Our target is a zinc finger GRF-type domain-containing protein from Brassica, with this sequence: MDPTEERSHSKKQKDYVNMLSYTCDSEYGIPRRCACGGRIIDEVRVKQEYDTQPGKRFFTCANHEIESLTKRLEEAEQLLNLIPSLKNQIETLEAQASGLTRQVDRLTAEVYNLTVQVADLEKLCFE

We start from this 92-residue minibinder: HRYLRVLRQAASAADKFIVSMANIAQLQREIAEYEAEIRRAQREGSGEARRRIARLSRWRASNQRFLRLFSVAAERNAQRIRRLMAELRRLQ

Predicted starting complex, target first:
Amino acid sequence: MDPTEERSHSKKQKDYVNMLSYTCDSEYGIPRRCACGGRIIDEVRVKQEYDTQPGKRFFTCANHEIESLTKRLEEAEQLLNLIPSLKNQIETLEAQASGLTRQVDRLTAEVYNLTVQVADLEKLCFE
Amino acid sequence: HRYLRVLRQAASAADKFIVSMANIAQLQREIAEYEAEIRRAQREGSGEARRRIARLSRWRASNQRFLRLFSVAAERNAQRIRRLMAELRRLQ
Repeated sequence: MDPTEERSHSKKQKDYVNMLSYTCDSEYGIPRRCACGGRIIDEVRVKQEYDTQPGKRFFTCANHEIESLTKRLEEAEQLLNLIPSLKNQIETLEAQASGLTRQVDRLTAEVYNLTVQVADLEKLCFE
Repeated sequence: HRYLRVLRQAASAADKFIVSMANIAQLQREIAEYEAEIRRAQREGSGEARRRIARLSRWRASNQRFLRLFSVAAERNAQRIRRLMAELRRLQ
């Protein structure tokens, strides 16, 4: 077992838990990162990295805030047009995931059968 | 006052929607990578390959669970965006 590979996977899972908590939170959070009205949405979309911290935010004057929030909403509106396509992609991935689950089940059964074969061979050597 | 409050709610839902979609894309890539590694390990057939297949399968299953959860979050936030945008139009 490669400890580095296991450590990397555990970190990814922690990041997914944090991001999932953020996306499911019903609190009205102010976006963070660029306090000057930055493109938090662009950073999350482009990088896909876990650098985005959902808890940071900064309040500015009302005019600056309205402009920033309106721009972010307009960008999100364009992405809503992708929902039918994304729904199809998710269904495809779920079908692929089900196929992998079946494949794992088959391999698990194969490992069991080989384990029995090894036990039979060990019995012969025990004699 | 009311317009700004609704706009803040819509922007929050939009941000959560976009984060959900980014994580879905990453999970899709990782699942594809795990599937490819499983196929290579199946061709090897060694004891080490079997252990690797079991590990990759657990990691794929974990990603599949996250994929389903982020998909639910994305759909919920998309519905919120639609409702809040309609409200913003009424407040104009």

Every structure and every effect on binding here comes from a prediction model, so take them as plausible guesses rather than measurements.

Trial 1 makes two substitutions in the binder's first helix, Q26E and Q42E, and the prediction is essentially unchanged. Gln26 lies against the target's Tyr16 and hydrogen-bonds to it, whereas Glu26 only grazes it. Position 42 has hardly any contact to give up. The starting design remains the running best.

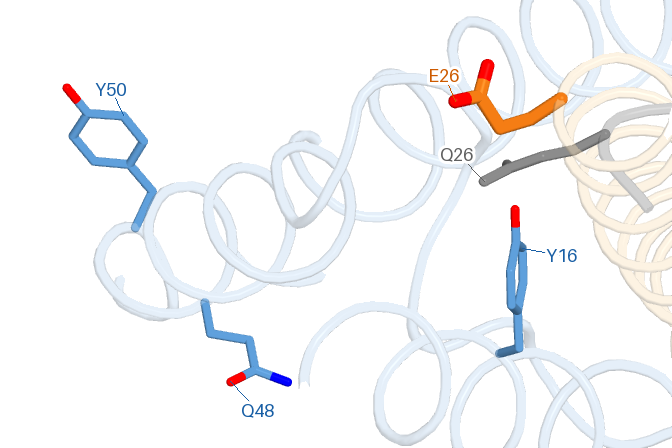
Here is Q26E near target Tyr16, with the old side chain gray, the new one orange and the target's residues blue. In every panel, a dashed line is a polar contact in that particular model; the description keeps to bonds found in a majority of the models.

In trial 2, S12G and N23D together come out neutral. Position 12 only skims a target loop, before and after. Asn23 rests on the target's Tyr16 and Met19, and aspartate, with nearly the same shape, holds on to Tyr16. We keep neither substitution.

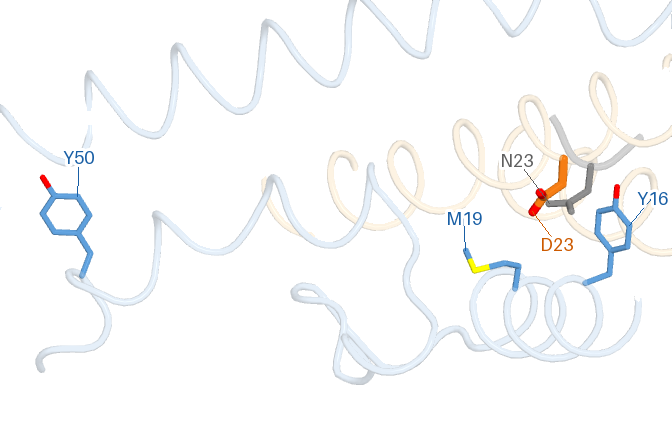
This view shows N23D beside target Tyr16, Met19 and Tyr50.

Trial 3 pairs K16R with E30L, for no real predicted change. Arg16 still lies against the target's Tyr22 and Thr23, but lacks lysine's hydrogen bonds to the backbone of Asp25 and Glu27. Leu30 cannot make glutamate's salt bridge to target Lys12 or its hydrogen bond to Tyr16. New contacts from the binder's second helix may compensate, and the starting design stays.

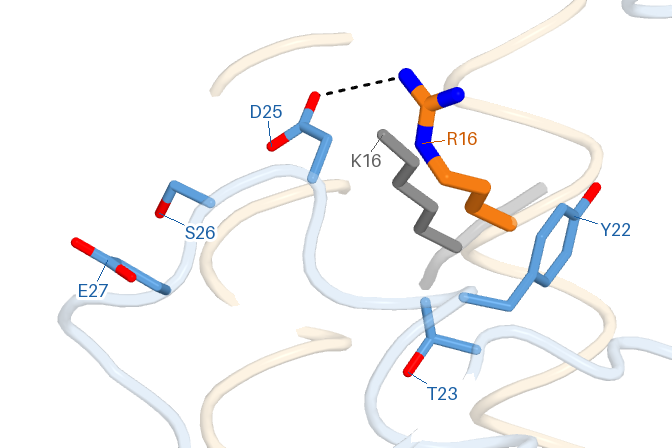
We see K16R with target Tyr22, Thr23 and the loop from Asp25 to Glu27.

Trial 4, Q64L in the second helix, brings a predicted gain. Glutamine only brushes the target's Ala97, while leucine settles against Leu93 and Glu94. The binder's Arg60 also picks up hydrogen bonds to target Gln96 and the backbone of Leu93. A nonpolar side chain probably covers this stretch of target helix better than an amide does. This becomes the running best.

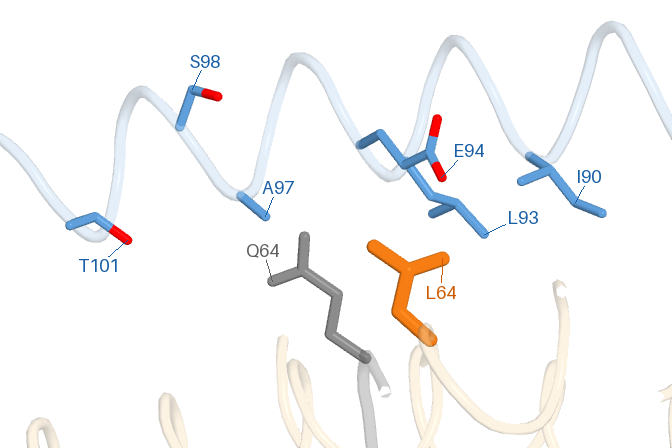
Q64L appears alongside target Ile90, Leu93, Glu94 and Ala97.

With D15E and F66Y, trial 5 gives a predicted loss. Glu15 retains the salt bridge to target Arg72, and Tyr66 meets the same target residues as phenylalanine: Gln13, Tyr16 and Val17. So the contacts don't explain it. The longer acid or the added hydroxyl might fit poorly, but we can't say which, and both are dropped.

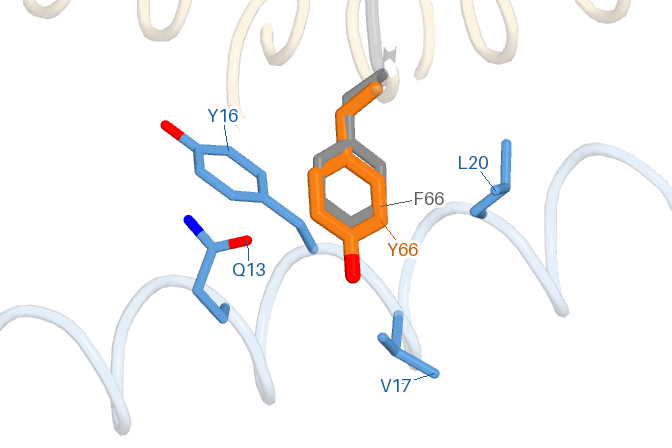
Here F66Y sits among target Gln13, Tyr16, Val17 and Leu20.

Trial 6 combines A10K and V19I in the first helix, and the result is a predicted loss. Lys10 stays on the target's Leu73, and Ile19 on its Tyr22 and Thr23, but the binder's Ala14 and Met85 both come away from Leu73. A long, charged lysine may disturb the packing around that leucine, though the larger isoleucine could contribute too.

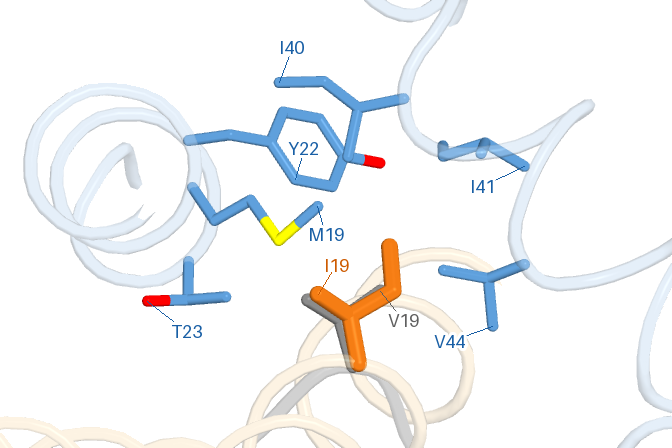
V19I is shown with target Tyr22, Thr23, Ile41 and Val44.

L69A, in trial 7, leaves the prediction about level. Alanine still reaches the target's Leu20 from the second helix, which suggests that the rest of the leucine adds little here. The running best still carries Q64L alone.

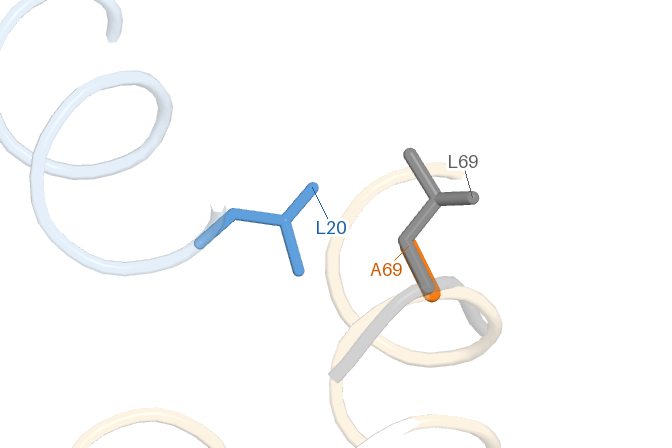
This is L69A next to target Leu20.

Trial 8 tries V19D and takes a predicted loss. Valine touches both Tyr22 and Thr23 of the target, and aspartate keeps only Tyr22. Because this substitution comes alone, we can assign the effect to position 19. The likely cost is replacing a nonpolar contact with a carboxylate that must shed water and gets no salt bridge in return.

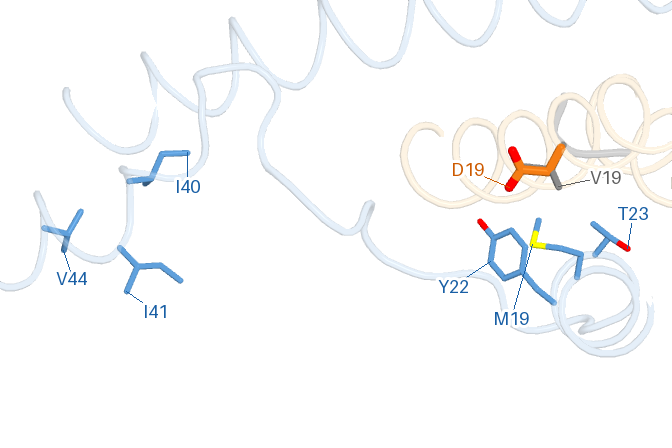
Around V19D are target Met19, Tyr22, Thr23, Ile40, Ile41 and Val44.

Trial 9 introduces L7I and E35V, with little predicted effect either way. The branched Ile7 shifts along the target helix, from Ile66 and Leu69 to Leu69, Thr70 and Leu73, apparently trading one largely hydrophobic patch for another. Glu35 is at the very edge of the interface, and valine there makes no lasting contact. Neither is carried forward.

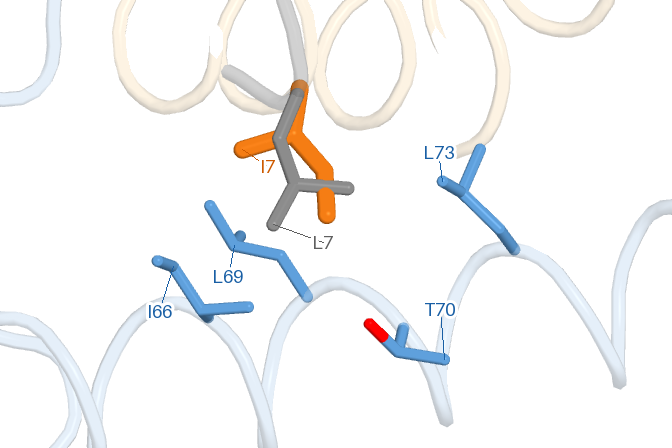
L7I is drawn with target Ile66, Leu69, Thr70 and Leu73.

For trial 10 the substitution is A74R, a predicted loss. Ala74, in the second helix, just reaches the target's Ile83, and arginine finds no stable partner. Meanwhile, in the first helix, Phe17, Met21 and Ile24 lose their respective contacts with target Ala76, Leu82 and Leu86. Making room for a large, charged group may loosen this hydrophobic seam.

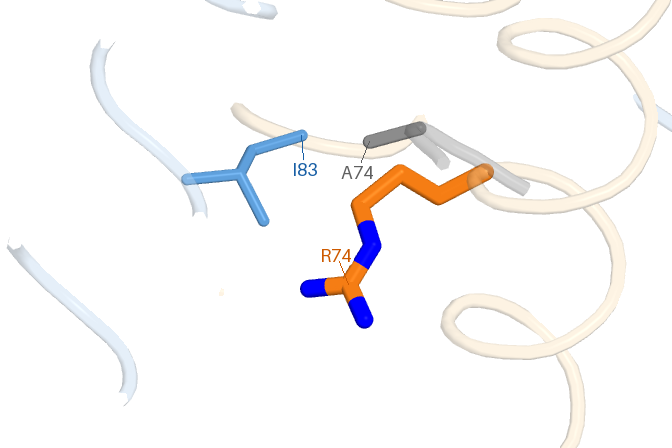
Here we have A74R and target Ile83.

Trial 11, R55D with A78S, is a draw in the prediction. Reversing the charge at position 55 removes a salt bridge to target Glu5, but the binder's Arg58 forms one with the neighboring Glu6, and its Trp59 adds a hydrogen bond there. Those changes may cancel. Ser78, like alanine, only skirts target Leu80 and Ile83. The running best stands.

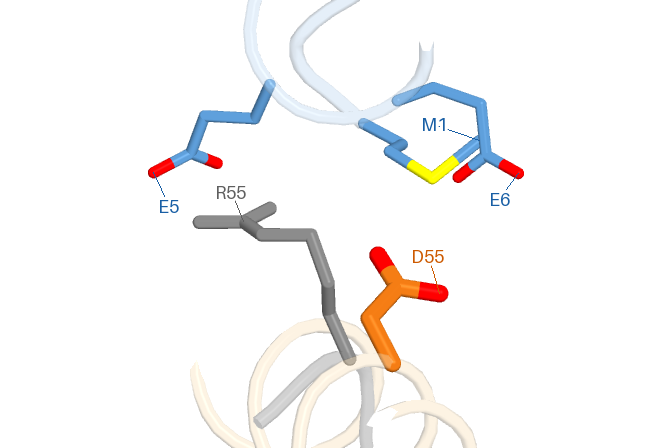
R55D is seen near target Met1, Glu5 and Glu6.

In trial 12, L64R and F66I produce a predicted loss. Arg64 gives up leucine's packing against the target's Leu93 and Glu94, and the binder's Ile31 also leaves Leu93. Ile66 keeps target Tyr16 but lets go of Gln13 and Val17. Given trial 4, removing Leu64 is a reasonable suspect, although the pair doesn't isolate it.

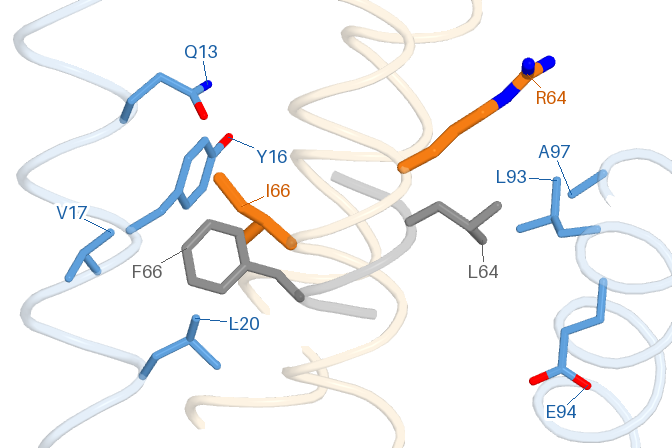
F66I and L64R are shown with target residues including Gln13, Tyr16, Val17, Leu93 and Glu94.

Trial 13 makes L7Y and F17V, and the prediction holds steady. Tyr7 takes up much the same patch as isoleucine did, adding a hydrogen bond to target Thr70. The smaller Val17 keeps the target's Ala76 and Leu80 but no longer reaches Leu79 or Ile83. One substitution could be offsetting the other, or both could be neutral. We adopt neither.

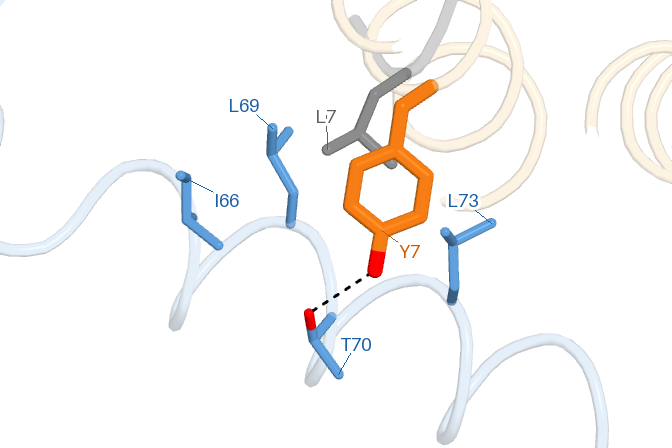
This view places L7Y beside target Ile66, Leu69, Thr70 and Leu73.

K16R returns by itself in trial 14, with no appreciable predicted difference. This time arginine preserves both the packing against target Tyr22 and Thr23 and the hydrogen bond to the backbone of Asp25, and it also bonds to the backbone of Tyr22. Either long, basic side chain seems to serve, and Lys16 stays.

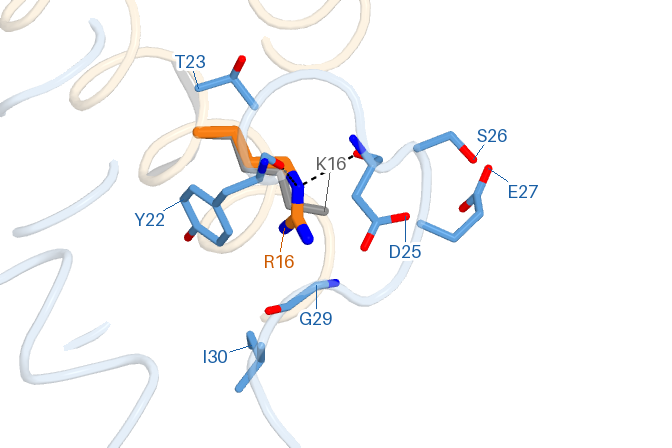
K16R appears with target Tyr22, Thr23, Asp25 and nearby loop residues.

Trial 15 puts A14G together with F66L and yields a predicted gain. Gly14 loses alanine's contact with target Leu73, and Leu66 keeps only Tyr16 among phenylalanine's partners. Elsewhere, though, the binder's Asn63 now hydrogen-bonds to target Gln13, while its Gln26 and Ile81 settle onto target Tyr16 and Leu80. Smaller side chains may let their neighbors fit better, but we can't divide the credit. Both join Q64L in the running best.

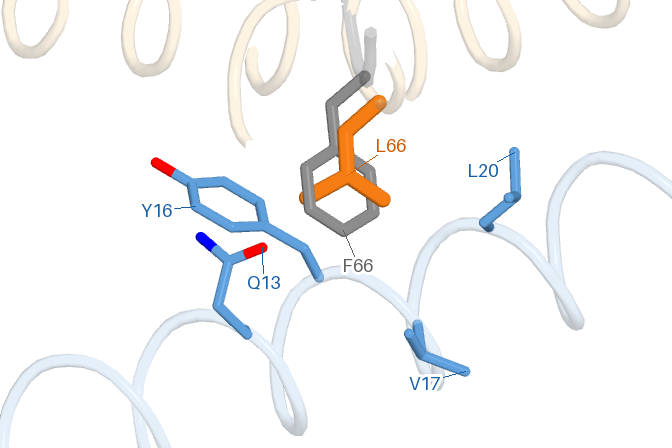
Here is F66L with target Gln13, Tyr16, Val17 and Leu20.

From D15E and L66Y, trial 16 gets a large predicted loss. Glu15 still pairs with target Arg72. Tyr66 reaches the target's Gln13 and Val17 as well as Tyr16, while the binder's Gln26 loses a hydrogen bond to Tyr16. Notice that touching more residues need not help. These are the same replacements as in trial 5, and the larger loss may partly reflect giving up Leu66, but their effects remain entangled.

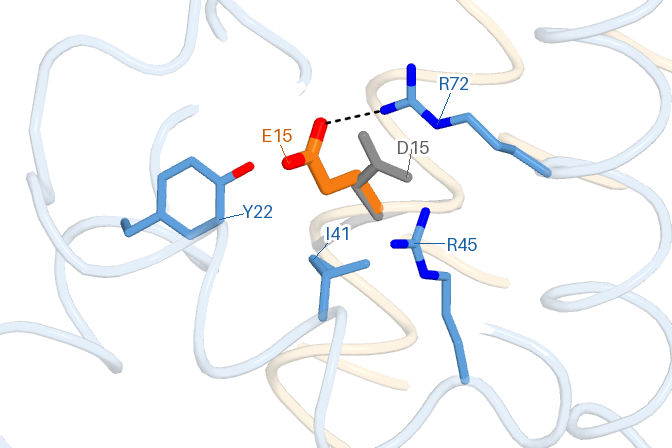
D15E is pictured among target Tyr22, Ile41, Arg45 and Arg72.

Trial 17 brings in R5H and F17L, for a predicted gain. Position 5 has no persistent contact in either form. Leu17 keeps the target's Leu79 and Ile83 and releases Leu80, while the binder's Ile18 and Met21 close onto Leu79, with Met21 also reaching Leu86. Leucine may let these hydrophobic surfaces mesh better, though an indirect effect of His5 is possible. Both enter the running best.

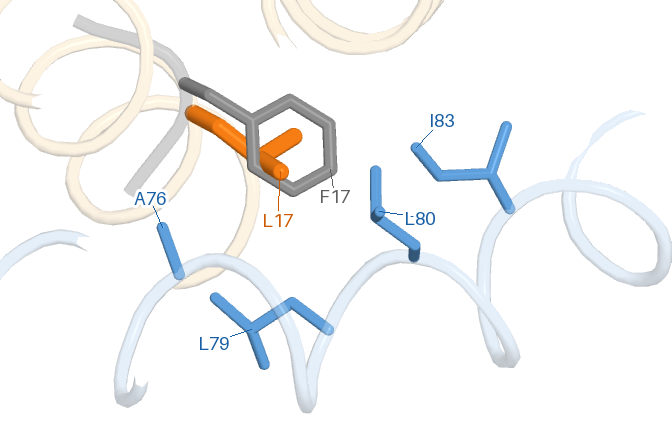
We see F17L beside target Ala76, Leu79, Leu80 and Ile83.

Trial 18 makes the single substitution A10L, and the predicted loss is large. Leucine touches target Leu73 just as alanine does, but the binder's Leu4 comes off target Glu65. Extra bulk may wedge this end of the helix away, despite new contacts farther along. That would also fit the loss with lysine here in trial 6. We keep Ala10.

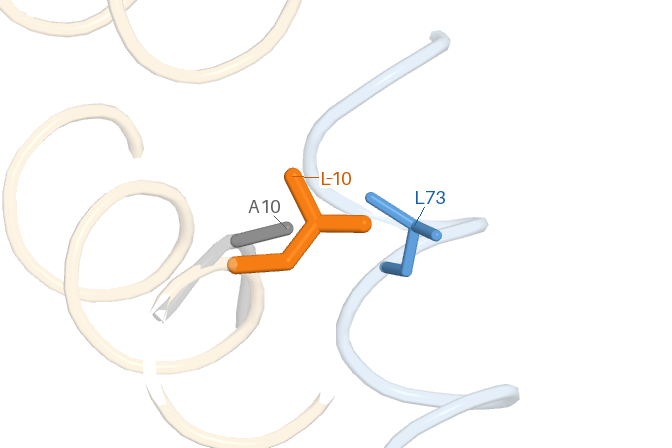
This is A10L next to target Leu73.

The best design overall, then, comes from trial 17. It carries R5H, A14G, F17L, Q64L and F66L, and shows a large predicted gain over the start, with a confidently modelled interface. Here is its sequence: HRYLHVLRQAASAGDKLIVSMANIAQLQREIAEYEAEIRRAQREGSGEARRRIARLSRWRASNLRLLRLFSVAAERNAQRIRRLMAELRRLQ

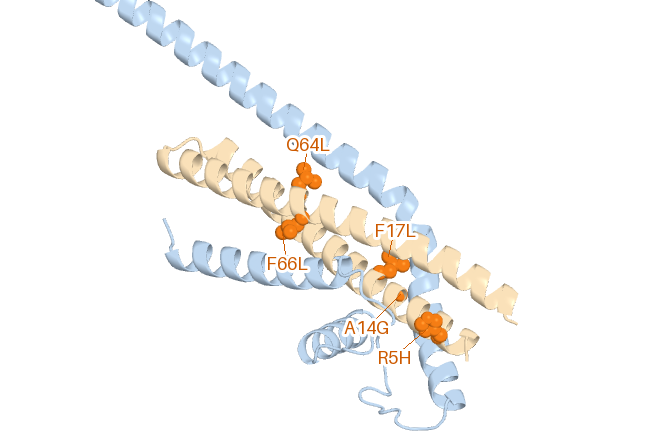
The whole final complex has the target in pale blue and the binder in pale orange, with side chains that differ from the start as orange spheres.

So what does this target want from a binder? The predictions favor a hydrophobic seam along its long helix: binder Leu7 against target Ile66 and Leu69, binder Leu17, Ile18 and Met21 around target Leu79, and binder Ile31 and Leu64 on target Leu93. Leu64 is the one gain we can trace to a single substitution. On the target's N-terminal helix, they favor nonpolar side chains too, with binder Leu27, Leu66 and Phe70 around target Tyr16, and binder Val19 against target Tyr22 and Thr23.

Around that core, the favored design matches charges. Its Asp15 meets target Arg45 and Arg72, its arginines at 8, 55, 58 and 68 meet target glutamates, and either lysine or arginine at 16 bonds to the target's backbone. Some salt bridges, such as those from binder positions 30 and 55, appear replaceable.

As for what to avoid in the binder, the predictions argue against bulk at 10, aspartate at 19 and arginine at 74. They also disfavor Glu15 with Tyr66, and Arg64 with Ile66, though only as pairs. Overall, they favor moderately sized hydrophobic side chains on the target's nonpolar surfaces, and small residues where the helices seem to run close.